Engineer: The target is a thiamine phosphate synthase/TenI domain-containing protein from Actinomycetota, and the binder is a nanobody, numbered sequentially rather than by an antibody scheme.

Target sequence: MAPRLLVLTDRSQLPPGRSLVEQVSRCVDADARWVLLRERALPTPERTRLASELARLLHPVGGRLLVAAPDLGPGADGLHLRATDPPWTGRPLVVGRSVHDEAELRAAVAQGCDYVTLSPYAATASKPGYGPALGPAGLRRVLDAAPPDGTRVLALGGISPRNAAEAVAAGAHGVAVMGEVMRAGDPGSVIRDLLAALG

Starting nanobody: QVQLQESGGGLVQAGGSLRLSCAASGTDFIFDFMGWYRQAPGKERELVAGIDRLGITNYADSVKSRFTISRDNAKNTVYLQMNSLKPEDTAVYYCAAENLSLGDYEYWGQGTQVTVSS

A model of the two together, with the target as the first chain:
Amino acid sequence: MAPRLLVLTDRSQLPPGRSLVEQVSRCVDADARWVLLRERALPTPERTRLASELARLLHPVGGRLLVAAPDLGPGADGLHLRATDPPWTGRPLVVGRSVHDEAELRAAVAQGCDYVTLSPYAATASKPGYGPALGPAGLRRVLDAAPPDGTRVLALGGISPRNAAEAVAAGAHGVAVMGEVMRAGDPGSVIRDLLAALG
Amino acid sequence: QVQLQESGGGLVQAGGSLRLSCAASGTDFIFDFMGWYRQAPGKERELVAGIDRLGITNYADSVKSRFTISRDNAKNTVYLQMNSLKPEDTAVYYCAAENLSLGDYEYWGQGTQVTVSS
């Protein structure tokens, strides 16, 4: 099983006075169902408590909580690995991985990942030292070079309601979103627009 | 091209101290997360200490109170002060940095050996 819309957390981008739990609650109220808790800088006890709070929002509505490695135990429904993390071991979970080109995608497919995030899709504010955004042509090129087989590909990087349908038309299974949702004063509106764009 | 370069590793007696540094080059952006990981032979890589853009820190239990992470954004450098070193701290130490603005991009250094003798 793999998400079509995955919401990534980033506490540092929240509007003033907004907690992460409240931001995600508003996303869930707007029918977001898959959330990836990142927040690697949080101490483990705090990160675990946050994961429990998010799971309590998601599980009653059939949602899933994924966690960025390391695993936080049975309360998490899945694990998301960085491109360079070793292959997953342990209990059965939904397993995803960050990838950035065809070689990394090929490796993730060979490892049997349920999904990947493929980034960067769209240009954001330009930053020195980055390679160019993939765009629909780049996404198509990567997928042609490294067919995803049973692994679902989510476009990530600069995703918004304006380009989500484009990414799917280019061959993505769905999209992953972070800043557009985390920075929003009304994240529910953004989630509804994303879901409409994904159809 | 973003590169991370670790320095400050070496051989030290138990109870001693070392200070690791990791300088980033090829960019002028501020990383959202910087951290130190270590890997001993036959073991999995583990997070030792991390620090985010807001200065929030996280430490592995095994190094808590003995190690201190800090960052100097003007020098684009992260530091790990390691005190009261034990033989079990022996490992290759890797610097890592993340930029969330372009998705989930991560950068790794080549690693620096820390060896703590009894």

What is the site like?

Analyst: It is mostly loops, with target Arg11, Arg38, Arg40 and Arg82 supplying positive charge, and Leu42, His100, Tyr130 and Met178 offering packing surfaces. All structures and binding effects here are computed and would need confirming by experiment.

Engineer: What would you expect from the binder swap Asp52Glu?

Analyst: Expect weaker binding, likely. In CDR2, Asp52 forms a salt bridge with target Arg11 and rests against Ala41. Glutamate keeps the charge, yet the mutant cannot be placed confidently, which suggests its extra length fits poorly.

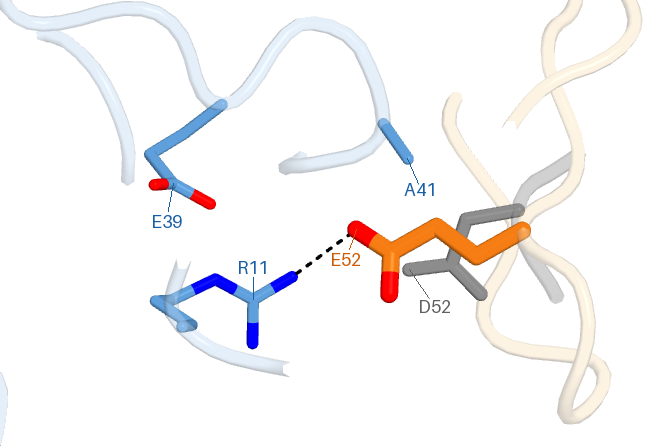
Asp52Glu near target Arg11, Glu39 and Ala41, with the old side chain gray, the new one orange and target residues blue. Only one of the repeated predictions is pictured each time, with dashes for its possible hydrogen bonds; the text follows the consensus of the predictions, so the two can differ.

Engineer: What's your best estimate for Asp28Thr+Glu98Asp?

Analyst: It weakens binding greatly, by this estimate, leaving no reliable bound structure. Asp28 in CDR1 only grazes target Pro128, while Glu98 in CDR3 forms salt bridges with target Arg38, Arg40 and Arg82. Shortening Glu98 is the natural suspect, but this pair cannot separate the swaps.

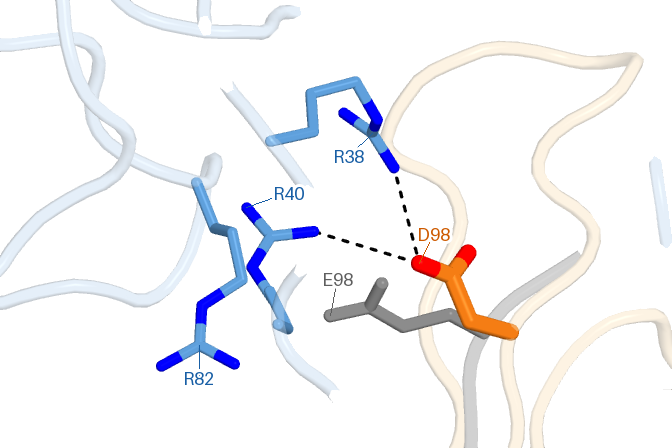
Glu98Asp with target Arg38, Arg40 and Arg82.

Engineer: Suppose Asp28Gln were introduced. What would happen?

Analyst: Probably little change at all. Aspartate's marginal touch on target Pro128 gives way to a glutamine with no consistent partner, so the charge here seems dispensable. The starting design remains the current lead.

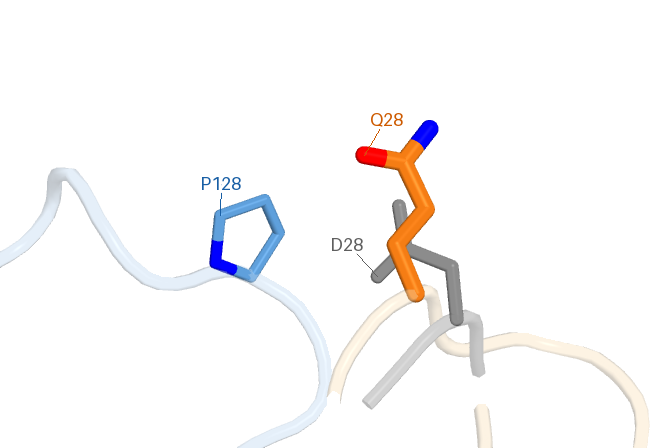
Asp28Gln with target Pro128.

Engineer: What's Thr27Phe likely to do to binding?

Analyst: Likely nothing. This CDR1 threonine also just brushes target Pro128. An aromatic ring can stack on proline, but this one finds no lasting contact, and the swap is not kept.

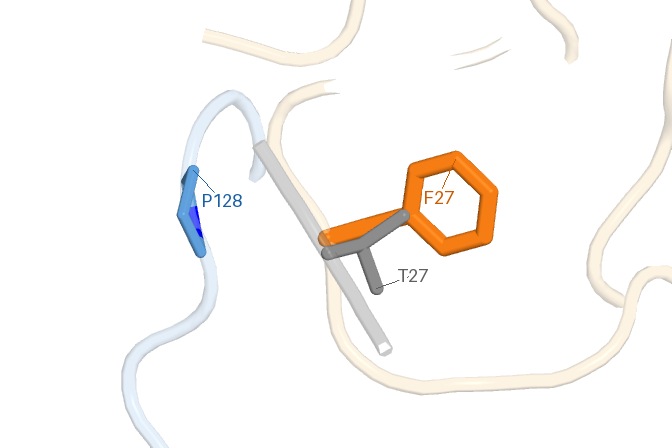
Thr27Phe with target Pro128.

Engineer: Is the Gly103Thr mutant a stronger binder?

Analyst: No, it's predicted to be weaker. Gly103 in CDR3 lies lightly against target Ser119, Leu156 and Gly157, whereas threonine packs against Pro120. Despite that contact, a branched side chain may crowd the spot or restrict a backbone shape that glycine allows.

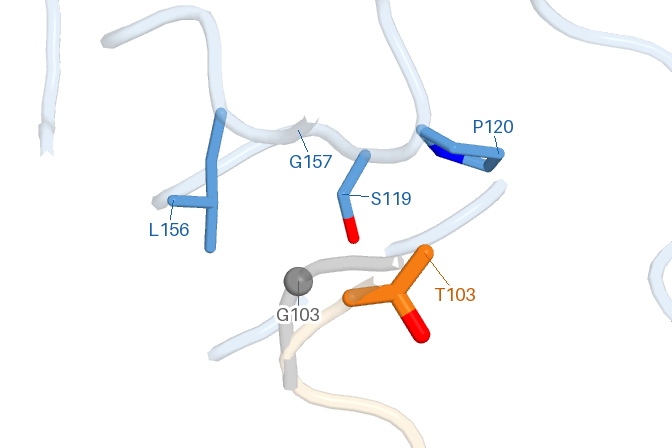
Gly103Thr with target Ser119, Pro120, Leu156 and Gly157.

Engineer: How would you describe the impact of Leu100Phe+Ser101Gln?

Analyst: Positive, most likely, and this becomes the current lead. In CDR3, Phe100 sits against target Arg38 and Met178 as leucine did, with a broader face. Ser101 only skimmed target Thr124 and Lys127, while Gln101 makes a backbone hydrogen bond to Thr124. Either swap could be responsible. The gain comes even though binder Glu98 loses its salt bridge to target Arg38, and binder Asp104 its backbone hydrogen bond to target His100.

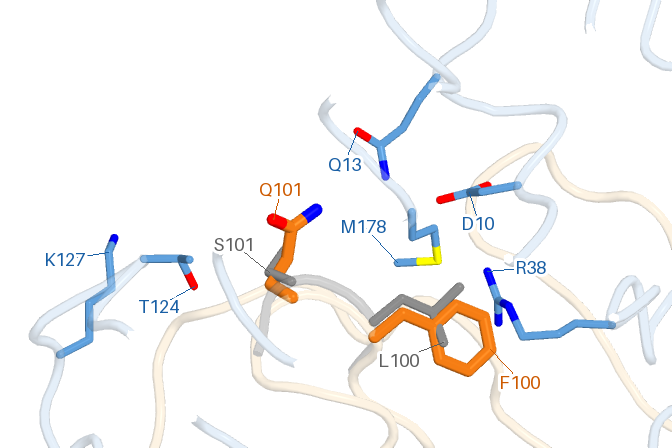
Leu100Phe+Ser101Gln with target Asp10, Gln13, Arg38, Thr124, Lys127 and Met178.

Engineer: What would you expect if Glu98Asp alone were applied to that lead?

Analyst: Expect much weaker binding, with no dependable placement. Here Glu98 pairs with target Arg40 and Arg82, and aspartate presumably falls short of them. This swap is damaging enough by itself to plausibly account for the earlier result with Asp28Thr.

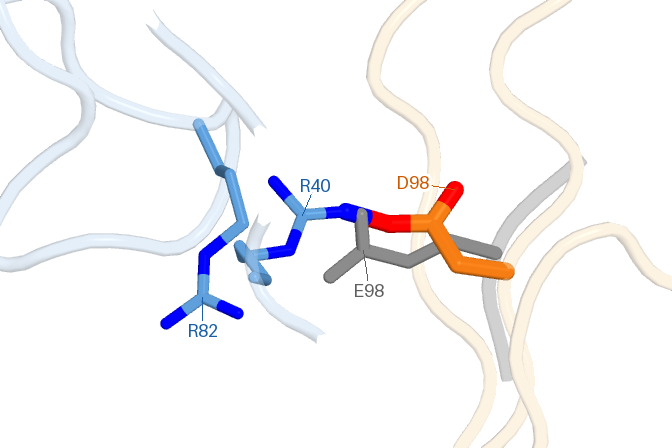
Glu98Asp with target Arg40 and Arg82.

Engineer: Could you estimate whether Glu106Lys strengthens, weakens or preserves binding?

Analyst: Weakens it sharply, by this estimate. Glu106 in CDR3 packs against target Arg82 and Thr84, forming a salt bridge with the arginine and hydrogen bonds to the threonine's side chain and backbone. The mutant's position is uncertain, but lysine would face a like charge and could not accept those hydrogen bonds.

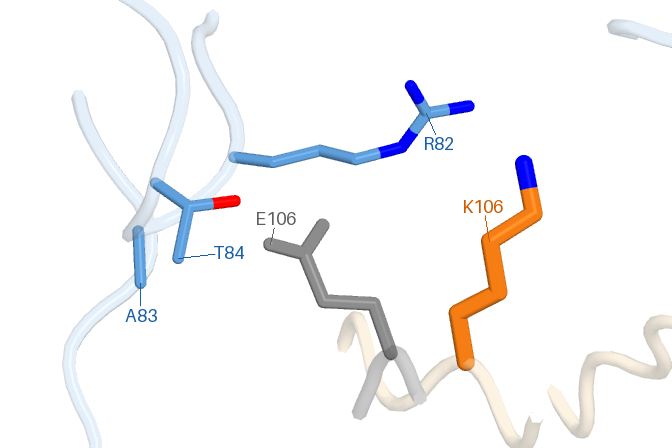
Glu106Lys with target Arg82, Ala83 and Thr84.

Engineer: Suppose we take Arg53His. What happens to binding?

Analyst: It would probably weaken. In the current lead, this CDR2 arginine makes a salt bridge with target Asp10 and a hydrogen bond to Ser12. Histidine, shorter and mostly neutral, keeps only the hydrogen bond, so the missing charge pair is a plausible cause.

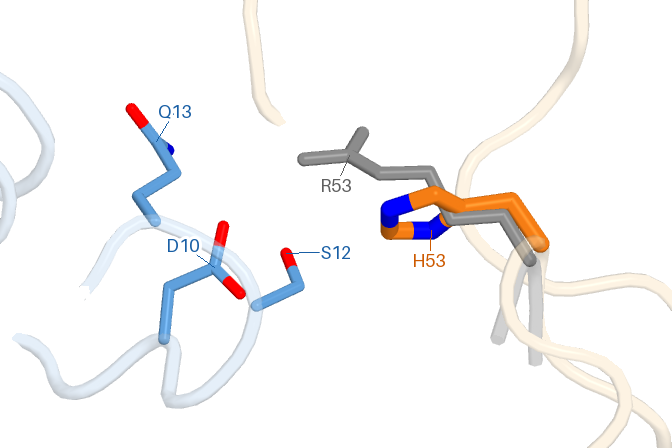
Arg53His with target Asp10, Ser12 and Gln13.

Engineer: What's Ile56Thr likely to do?

Analyst: Likely enhance binding, so it joins the current lead. Both residues at this CDR2 position lean on target Leu42, and the contacts don't explain the gain. A smaller, more polar side chain may be more comfortable if the spot is partly exposed to water.

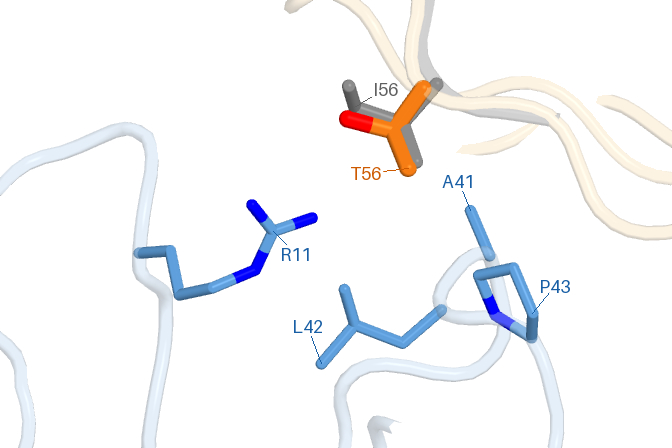
Ile56Thr with target Arg11, Ala41, Leu42 and Pro43.

Engineer: Does Asn99Ile make a stronger binder?

Analyst: No, it's predicted to bind about as well. Asn99 in CDR3 packs against target Tyr130 and hydrogen-bonds to it. Isoleucine retains only the packing, while binder Phe29 and Leu102 pick up contact with target Lys127. These changes may offset each other, and Asn99 stays.

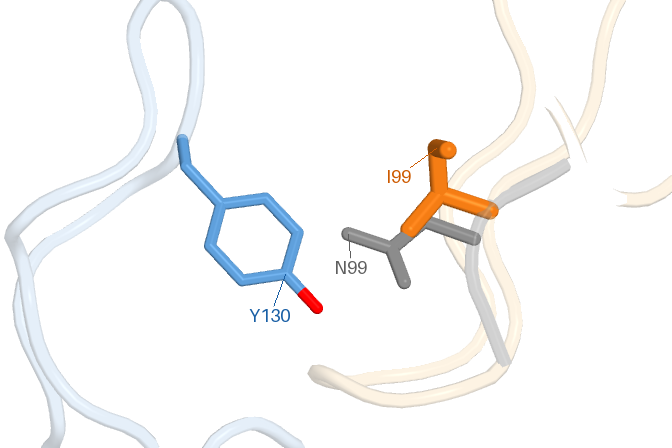
Asn99Ile with target Tyr130.

Engineer: How would you describe the effect of Phe100Glu?

Analyst: Negative, most likely. Phe100 lies against target Asp10, Arg38 and Met178. Glutamate keeps the latter two and adds a salt bridge to Arg38, but burying a charge near Asp10 may cost more than it returns. Elsewhere, binder Asp104 gains a salt bridge to target Arg40, among other new contacts, while binder Asn58 and Trp108 lose hydrogen bonds to target Leu42 and Thr84, respectively.

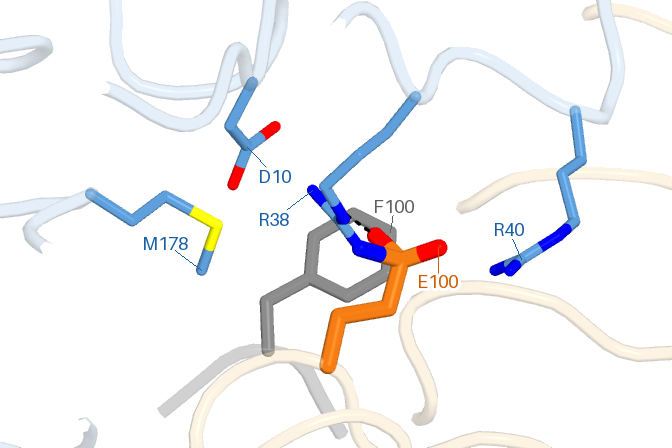
Phe100Glu with target Asp10, Arg38, Arg40 and Met178.

Engineer: What would you expect from Tyr105Arg?

Analyst: Expect stronger binding, probably, and the current lead takes this swap too. In CDR3, arginine packs against target His100 just as tyrosine did, and binder Asn99 loses its hydrogen bond to target Tyr130. Arginine's flat end can stack on a ring, but these contacts leave the improvement unexplained.

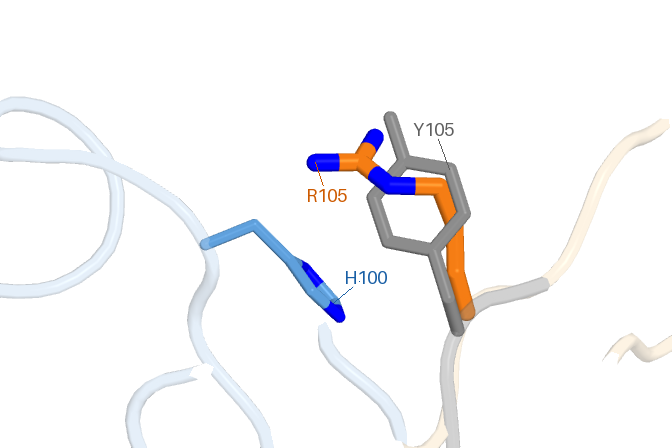
Tyr105Arg with target His100.

Engineer: What's your estimate for Asp52Ile?

Analyst: It weakens binding severely, by this estimate, and no trustworthy complex emerges. Isoleucine might pack against target Ala41, but it cannot replace aspartate's salt bridge with Arg11. Taken with the glutamate result, this suggests the position needs both negative charge and short reach.

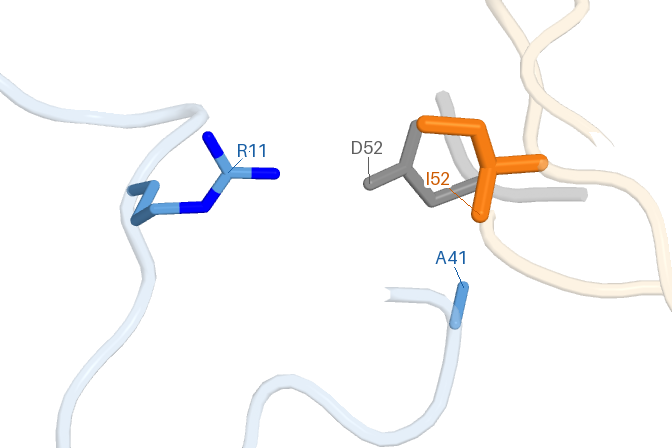
Asp52Ile with target Arg11 and Ala41.

Engineer: Suppose Leu102Ile were introduced. What then?

Analyst: Probably little change in binding. Leu102 in CDR3 nestles against target Ala123 and Tyr130, and isoleucine keeps Tyr130 while trading Ala123 for Pro120. Either hydrophobic shape seems acceptable, and leucine stays.

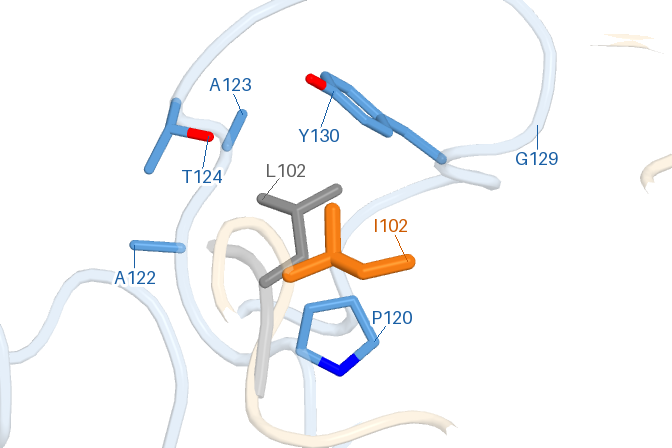
Leu102Ile with target Pro120, Ala122, Ala123, Thr124, Gly129 and Tyr130.

Engineer: Which design comes out best overall?

Analyst: The one carrying Ile56Thr+Leu100Phe+Ser101Gln+Tyr105Arg. It is predicted to bind far better than the start, with a confidently modelled interface.

Final sequence: QVQLQESGGGLVQAGGSLRLSCAASGTDFIFDFMGWYRQAPGKERELVAGIDRLGTTNYADSVKSRFTISRDNAKNTVYLQMNSLKPEDTAVYYCAAENFQLGDREYWGQGTQVTVSS

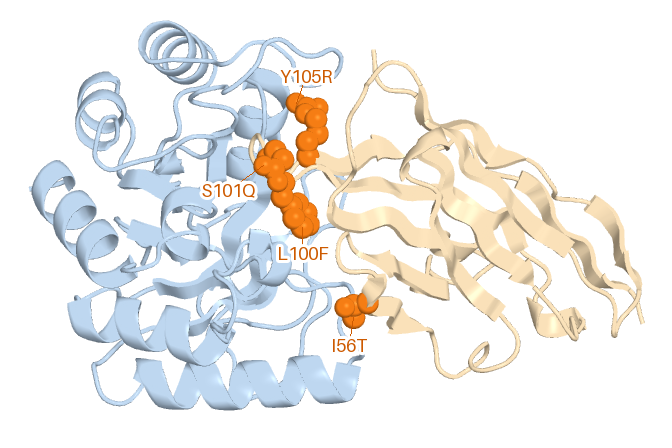
The whole final complex, with the target pale blue, the binder pale orange and side chains that differ from the start as orange spheres.

Engineer: So what does this target want from a binder?

Analyst: The predictions favor precisely placed acids: a short Asp52 facing target Arg11, a longer Glu98 reaching Arg40 and Arg82, and Glu106 beside Arg82 and Thr84. Glu106 holds its hydrogen bonds in the final model, though not its salt bridge.

Around these, they favor an uncharged, hydrophobic residue at binder position 100 against target Arg38 and Met178, with phenylalanine doing well alongside Gln101. Leucine or isoleucine suits position 102 against target Tyr130. They also prefer binder Gly103, Thr56 against target Leu42, Arg105 against target His100, and Arg53 over histidine, although its contacts are absent from the final model. Binder positions 27, 28 and 99 tolerate the single swaps tried.

They argue against resizing the acids at 52 and 98, removing the charge at 52, reversing it at 106, or adding bulk at 103. Nor does every target arginine call for another acid: Glu100 gains a salt bridge and is still predicted to bind more weakly.